# Fitting a nanobody to a Chloroflexota ATP-binding protein

A protein surface that mixes charged side chains, exposed backbone and hydrophobic groups poses a chemical problem. Its polar atoms are already satisfied by water, so a binder must replace the hydrogen bonds it displaces while fitting closely against the nonpolar parts. The site considered here spanned helices, strands and loops of an ATP-binding protein from Chloroflexota, possibly a single domain of it.

Target sequence: MPGNLRGQLEEARRRREVEQREFERQQAALHNGDIARGVHQRILIVGPCASGKSALVEALRQQGYNAHSAAQEHSHVKTMWLMNKPSHLIYLEVGIEAIKRRRNISWGAEYLQEENLRLAHARVHADCIINTDNLTPEQVVARALTFLHEAGLRE

Starting nanobody: QVQLQESGGGLVQAGGSLRLSCTVSGRTFGIHKMGWFRQAAGKGREFVAAMRWSTGGTYHTDSVKGRFTISKDSAKNTMYLQMNSLKPEDTAVYYCAHLTRTSSGDTTRRYYNWGQGTQVTVSS

The predicted pose of the binder on its target:
Amino acid sequence: MPGNLRGQLEEARRRREVEQREFERQQAALHNGDIARGVHQRILIVGPCASGKSALVEALRQQGYNAHSAAQEHSHVKTMWLMNKPSHLIYLEVGIEAIKRRRNISWGAEYLQEENLRLAHARVHADCIINTDNLTPEQVVARALTFLHEAGLRE
Amino acid sequence: QVQLQESGGGLVQAGGSLRLSCTVSGRTFGIHKMGWFRQAAGKGREFVAAMRWSTGGTYHTDSVKGRFTISKDSAKNTMYLQMNSLKPEDTAVYYCAHLTRTSSGDTTRRYYNWGQGTQVTVSS
Repeated sequence: MPGNLRGQLEEARRRREVEQREFERQQAALHNGDIARGVHQRILIVGPCASGKSALVEALRQQGYNAHSAAQEHSHVKTMWLMNKPSHLIYLEVGIEAIKRRRNISWGAEYLQEENLRLAHARVHADCIINTDNLTPEQVVARALTFLHEAGLRE
Repeated sequence: QVQLQESGGGLVQAGGSLRLSCTVSGRTFGIHKMGWFRQAAGKGREFVAAMRWSTGGTYHTDSVKGRFTISKDSAKNTMYLQMNSLKPEDTAVYYCAHLTRTSSGDTTRRYYNWGQGTQVTVSS
């Protein structure tokens, strides 16, 4: 009995050690990637199509921020945005009338509603929500920068 | 409203450790995110670490990553900052803060309900 239990405990310990080394290797790889890019905080931008995600990402990157977007509006995995491990999440809202002005499109509120359903988890957890309906791209950037400066992040 | 009280600051030699606590009282349901910030003399307040309360994700600025660890004890409504391998450049007033969700139409969120701060001084 004691010899069998000891053997099982030793194998369990070896498995935990292997798992721990794998975890540590994965963390080191992530850390090295962050260092190589000069990255300190990951800022993720999400929102429906035509909300201006790409423009905001580009503008924030030009200001030195580690900004990214994710296509959460197209994902059936409601928590996909968490895979980016963002320290800060910015949600861009847009209404159907603003989309129509920006894109000259024929699809309607039903499609936007479907995108909003896919975005619902991210919206609940957003650190900053910017309604873009009546804002210029520069005004959206200004609102995002105000949030980031108050969050203690560099420009 | 949420009330925040920091404790655990003090004077420590370089290489030493301190553990800061932030006790949260008042209306605590709906807490979205809590953070630690610091302000050195003559400098602006800077982000140190944060955690998403409901999802458990933690984040640290690069200068403290690997040395500082943020954690919580939900039963005590307390957030902690374990600070190891302290350096003179870590000298600052440390604040805890709570990030609230604002209503639709407000395009900016802020860390609100700041504590009064606790001084950390690291001597060489």

All structures and binding effects were computed predictions, with nothing measured. Residues are numbered sequentially along each chain, without an antibody numbering scheme. Every edit was made in the nanobody, whose binding loops are CDR1, CDR2 and CDR3, and each design was built on the current lead and compared with it.

## 1. R52Y/R110P

The first design replaced Arg52 in CDR2 with tyrosine and Arg110 in CDR3 with proline. The starting nanobody could not be placed reliably on the target, so neither arginine had known contacts. Predicted affinity was lower, and the edits were dropped. Placement remained uncertain, leaving no structural explanation.

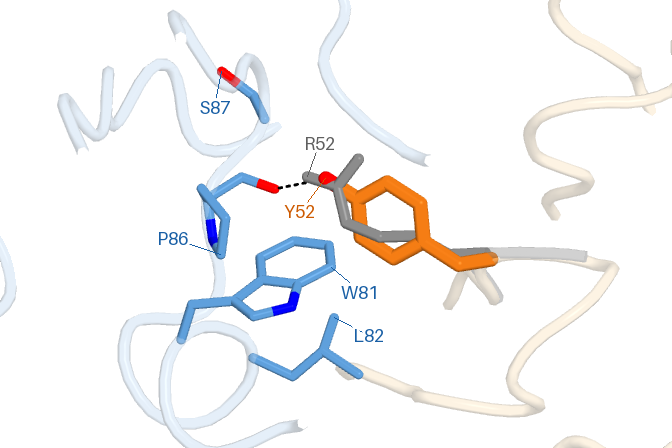
R52Y near target Trp81, Leu82, Pro86 and Ser87, with the old side chain gray, the new one orange and target residues blue. The close-ups each come from a single predicted structure, whose polar contacts are dashed; only those that persist from model to model count as bonds in the text.

## 2. T107V/T108V

Two CDR3 threonines, with no assignable contacts, became valines, which keep the branched shape but lack the hydroxyl. Predicted affinity was probably lower, and the starting sequence remained the current lead. No dependable binding geometry emerged.

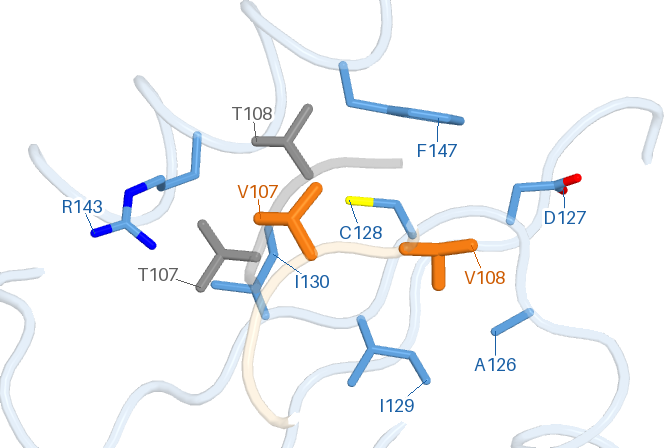
T107V/T108V with target residues Ala126 to Ile130, Arg143 and Phe147.

## 3. T108V

Here Thr108 alone became valine, its partners still unknown. This design was expected to be a weaker binder and was set aside. The hydroxyl may have been useful, but without a trustworthy complex its role could not be identified.

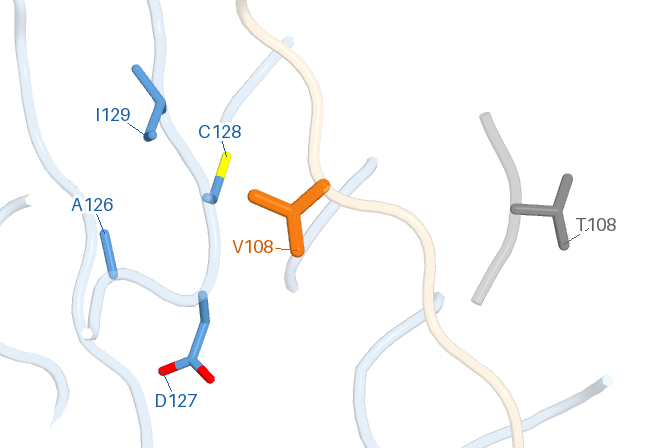
T108V beside target Ala126, Asp127, Cys128 and Ile129.

## 4. Y59A/R109H

Tyr59 in CDR2 was trimmed to alanine, and Arg109 in CDR3 became histidine. Neither had established contacts. Predicted affinity fell, so both edits were discarded. The nanobody's position stayed unresolved, and the loss could not be assigned to either edit.

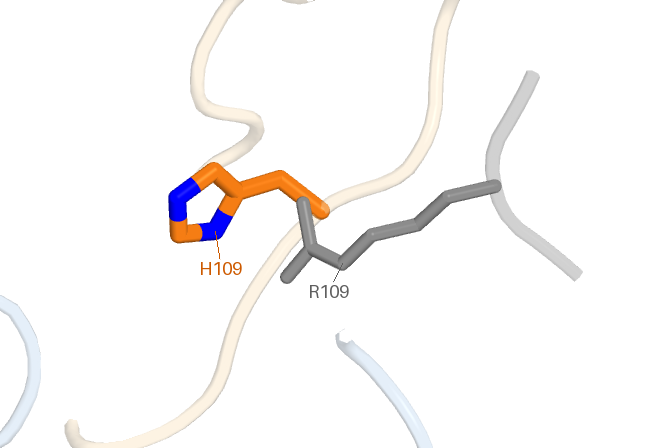
R109H, with no target residue near enough to be drawn.

## 5. Y59H

Tyr59, still without a defined partner, was exchanged for the smaller, more polar ring of histidine. The result was expected to be a weaker binder than the starting sequence, which stayed in place. Again there was no reliable complex to interpret.

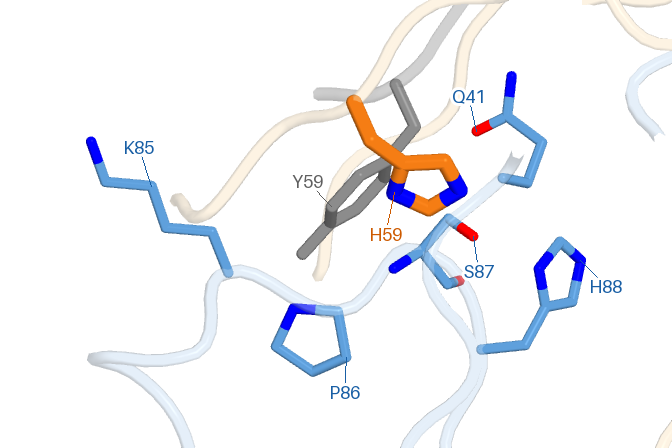
Y59H near target Gln41, Lys85, Pro86, Ser87 and His88.

## 6. Y59W/R110M

Tyr59 was enlarged to tryptophan, and Arg110 became methionine, neither having had identifiable contacts. Predicted affinity was higher, and this design became the current lead.

A credible complex now appeared. Trp59 hydrogen-bonded to the backbone of target Lys85 and rested against target Pro86 and Ser87. Met110 made a main-chain hydrogen bond with target Asp127 and packed against that residue and Phe147. A broad ring plausibly suited the target loop, and a flexible nonpolar chain the phenylalanine, although the edits' separate contributions were unknown.

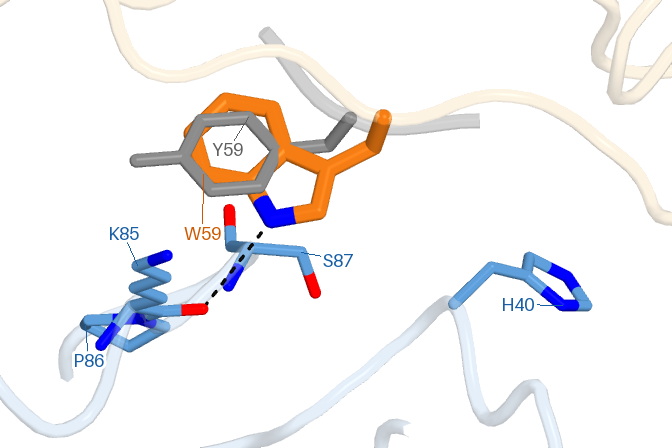
Y59W with target His40, Lys85, Pro86 and Ser87.

## 7. S54E

Ser54 in CDR2, which only grazed target His125, became glutamate. The design was expected to be a stronger binder, and the edit was carried forward. The nanobody shifted, and Glu54 packed against His125. Its longer side chain probably supplied reach, while its carboxylate could complement the histidine ring.

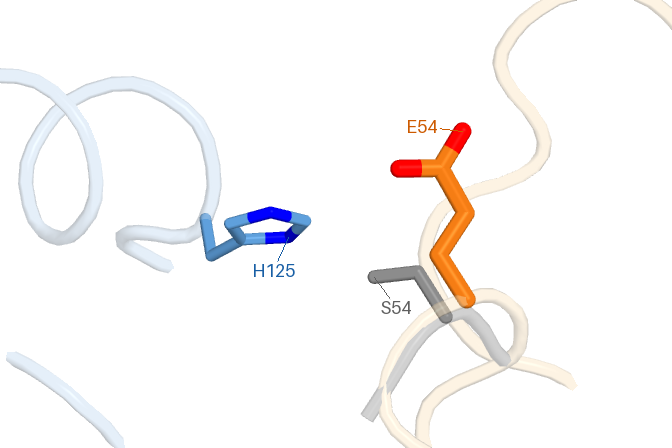
S54E beside target His125.

## 8. G57L

Gly57 in CDR2, which had no persistent target contact, was replaced by leucine. Predicted affinity rose, and Leu57 joined the current lead. It lay against target Lys85 and Pro86. A proline ring and the hydrocarbon stem of a lysine both offer nonpolar surface, which leucine probably covered where glycine could not.

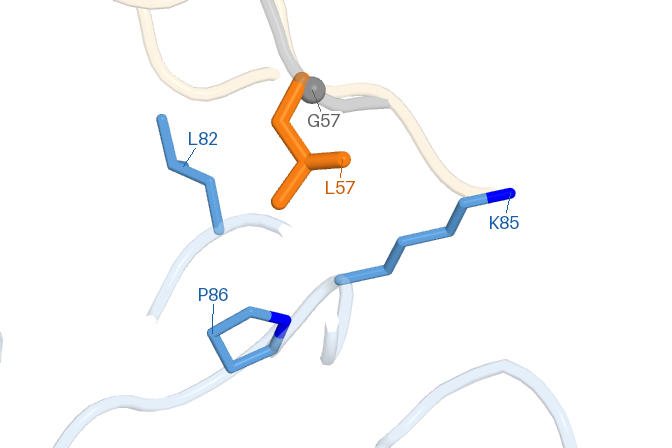
G57L with target Leu82, Lys85 and Pro86.

## 9. W53Y/T108V

Trp53 in CDR2 became tyrosine, and Thr108 became valine. Trp53 had no lasting target contact, whereas Thr108 packed against target Ile129 and shared a main-chain hydrogen bond with it. Predicted affinity was lower, and neither edit was kept.

Val108 preserved those interactions, and Tyr53 also made no regular contact. Elsewhere, binder Lys33 lost its packing against target Asp127, and binder Tyr112 against target Ala151. The cost may therefore have been indirect.

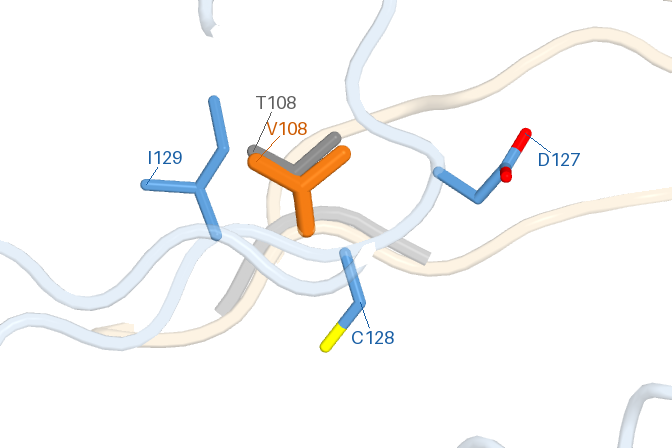
T108V beside target Asp127, Cys128 and Ile129.

## 10. R52L/R109Q

Arg52 became leucine, and Arg109 glutamine. Arg52 had packed against target Trp81, hydrogen-bonded to the target backbone at Pro86, Ser87 and His125, and formed a salt bridge with target Asp127. Arg109 had paired with target Glu150. This design was expected to be a much weaker binder and was rejected.

The complex could no longer be modelled reliably. Leucine cannot reproduce arginine's hydrogen bonds, and neither replacement carries a charge, so lost polar anchoring was a likely cause.

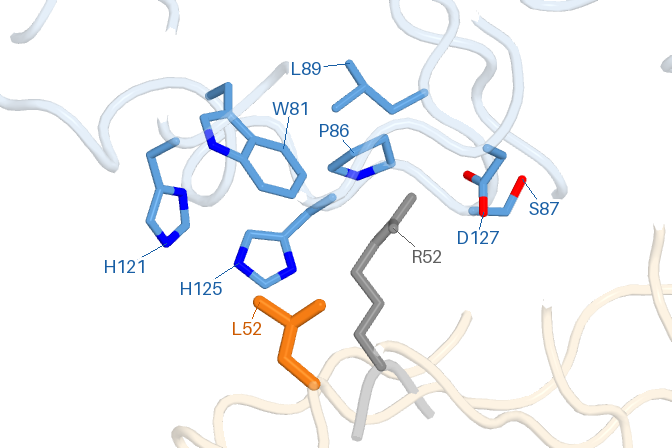
R52L amid target Trp81, Pro86, Ser87, His125 and Asp127.

## 11. R101H

Arg101 in CDR3, which hydrogen-bonded to the backbone of target Val124 and Ala126, was changed to histidine. Predicted affinity dropped sharply, and the arginine stayed. His101 made no consistent contact, the nanobody moved, and binder Thr108 lost its packing on target Ile129. Histidine was probably too short to reach the carbonyls that arginine had engaged.

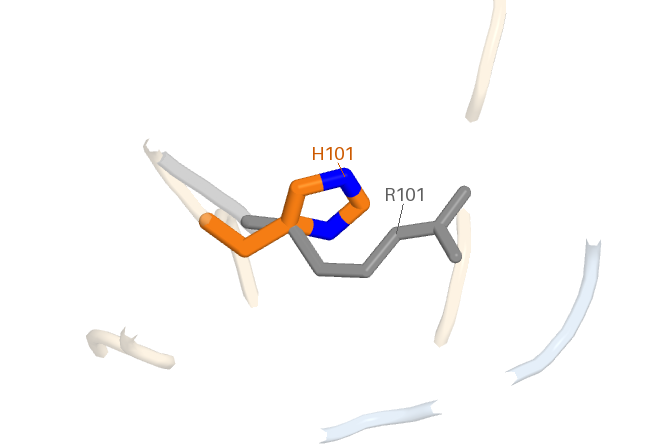
R101H, with no target residue within drawing range.

## 12. H32Y/R101I

His32 in CDR1 became tyrosine, and Arg101 isoleucine. His32 had touched target His125 and hydrogen-bonded to target Asp127, while Arg101 held the nearby target backbone. Predicted affinity was far lower, leaving the current lead unchanged. No reliable placement survived. Isoleucine's side chain cannot donate hydrogen bonds, so this result fitted a need for Arg101, though Tyr32 may also have contributed.

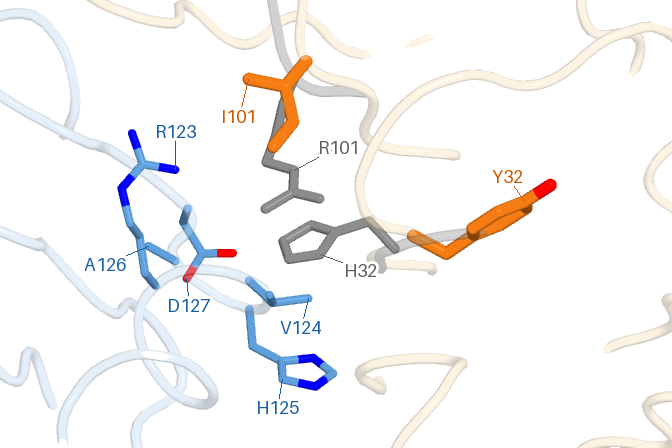
H32Y/R101I overlaid on the earlier complex, with target Arg123 to Asp127.

## 13. R109S

Arg109, the salt-bridge partner of target Glu150, was shortened to serine. A weaker binder was expected from this edit, and it was not retained. In a shifted complex, Ser109 touched target Cys128, and binder Arg101 gained a hydrogen bond to the backbone of target Arg123. These additions apparently did not repay the lost charge pair.

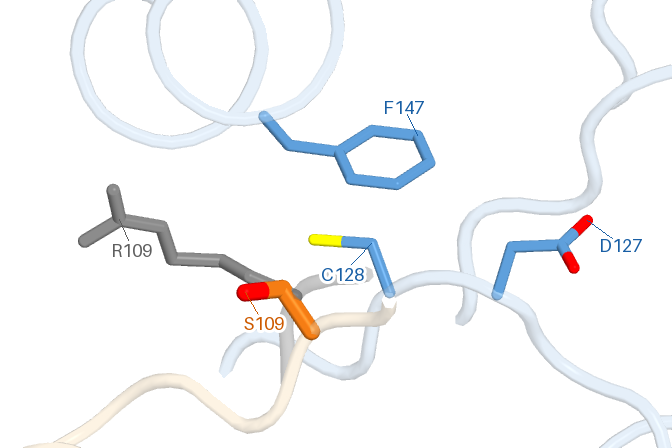
R109S near target Asp127, Cys128 and Phe147.

## 14. W59L/R109L

Leucine replaced both Trp59, which rested on target Ser87, and Arg109, which paired with target Glu150. Predicted affinity was much lower, and both edits were abandoned.

Leu59 touched target Lys85 and Ser87, and Leu109 met target Phe147, but the nanobody had moved. Binder Arg52 lost its hydrogen bond to target Ser87, while binder Leu57 and Thr108 lost their packing on target Pro86 and Ile129, respectively. The new packing seemingly could not offset these losses and the missing salt bridge.

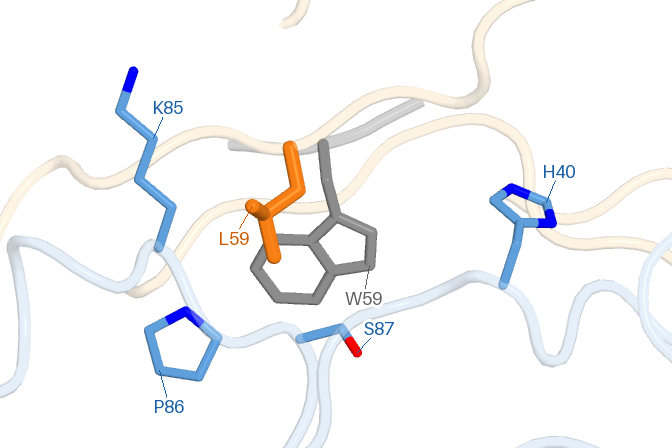
W59L with target His40, Lys85, Pro86 and Ser87.

## 15. F29S/I31T

In CDR1, Phe29 became serine and Ile31 threonine. Neither hydrophobic residue had engaged the target consistently. The design was expected to be a stronger binder and became the current lead.

Thr31 hydrogen-bonded to the backbone of target Val124 and packed against Val124 and His125, while Ser29 made no stable contact. As the nanobody shifted, binder Thr108 gained a further hydrogen bond to the backbone of target Ile129. Binder His32 lost its contacts with target His125 and Asp127, and binder Arg101 approached the like charge of target Arg123. The Thr31 hydroxyl offered a plausible explanation for the gain, but Ser29 might have helped by reshaping the loop.

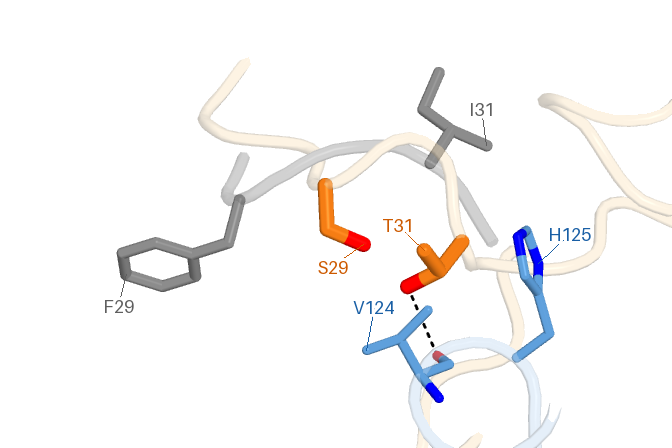
F29S/I31T with target Val124 and His125.

## 16. L99G/T108V

Leu99 in CDR3, without a sustained target contact, became glycine. Thr108, packed against and hydrogen-bonded to target Ile129, became valine. Predicted affinity fell steeply, and the edits were dropped. The binding geometry became uncertain. Glycine may have loosened CDR3, and valine removed a hydroxyl able to bond to the target backbone, but these effects could not be separated.

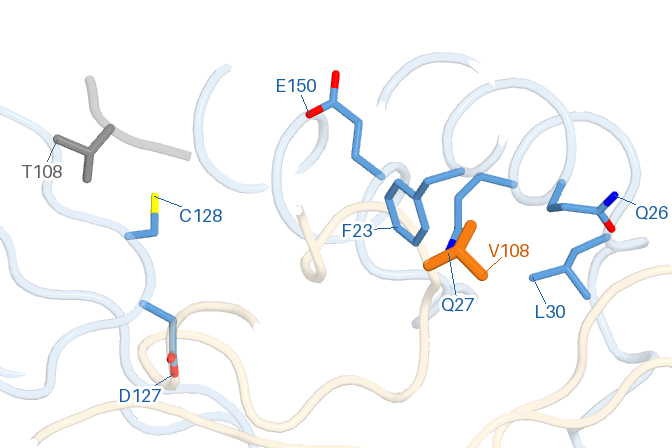
T108V overlaid on the earlier complex, with target residues including Asp127, Cys128 and Glu150.

## 17. E54R

Glu54, which by now both packed against and hydrogen-bonded to target His125, became arginine, reversing its charge. This design was expected to be a far weaker binder, so glutamate was retained.

Arg54 still touched His125 but lacked the hydrogen bond. The nanobody shifted, and binder Thr31 lost its hold on target Val124 and His125, although binder His32 regained its bond to target Asp127 and binder Thr55 reached His125. Together with S54E, this suggested that the histidine favored an acidic partner over length alone.

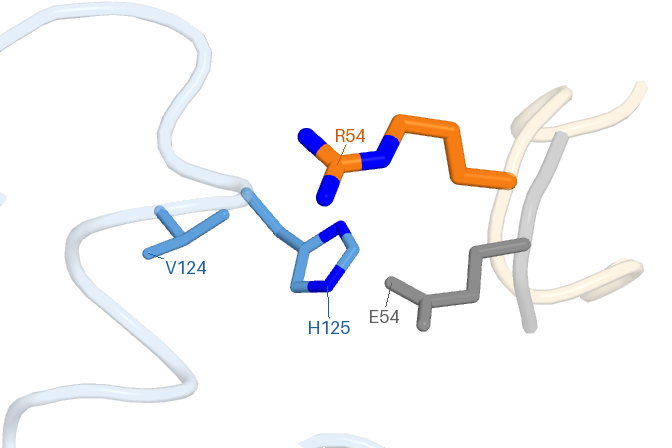
E54R beside target Val124 and His125.

## What the predictions favor at this site

Design 15 was the best overall, carrying F29S/I31T/S54E/G57L/Y59W/R110M. Its predicted affinity was far higher than that of the starting nanobody, and its interface was modelled with confidence.

Final nanobody: QVQLQESGGGLVQAGGSLRLSCTVSGRTSGTHKMGWFRQAAGKGREFVAAMRWETGLTWHTDSVKGRFTISKDSAKNTMYLQMNSLKPEDTAVYYCAHLTRTSSGDTTRMYYNWGQGTQVTVSS

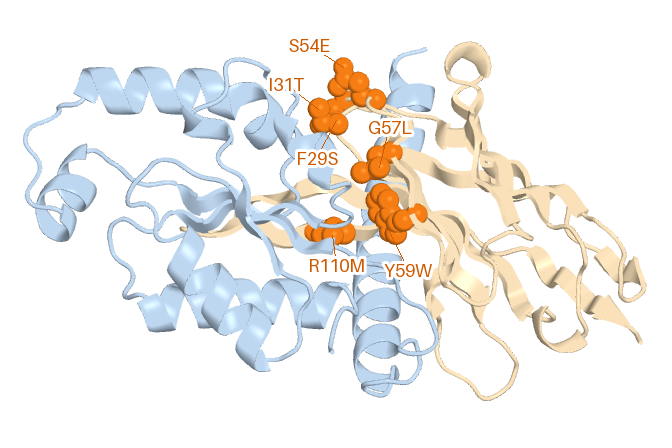
The final complex, with the target pale blue, the nanobody pale orange and the side chains that differ from the start as orange spheres.

The predictions favored long, positively charged side chains at binder positions 52, 101 and 109. Arg52 and Arg101 bonded to exposed target backbone, and Arg52 and Arg109 paired with target Asp127 and Glu150, respectively. Binder Lys33 also paired with Asp127, and binder Asp106 with target Arg143, though neither was varied.

Around target Val124 and His125, the preferred partners were a small hydroxyl-bearing residue at binder position 31 and an acid at 54. Threonine at binder position 108 suited the target strand at Ile129. Nonpolar bulk fitted where it had a surface to cover: binder Leu57 and Trp59 along target Lys85 to Ser87, and binder Met110 against target Phe147.

The predictions argued against replacing the anchoring arginines, reversing the charge at position 54, or putting valine at 108. Shrinking the ring at 59 also never accompanied a predicted gain. Added packing was favored when it left the polar network intact.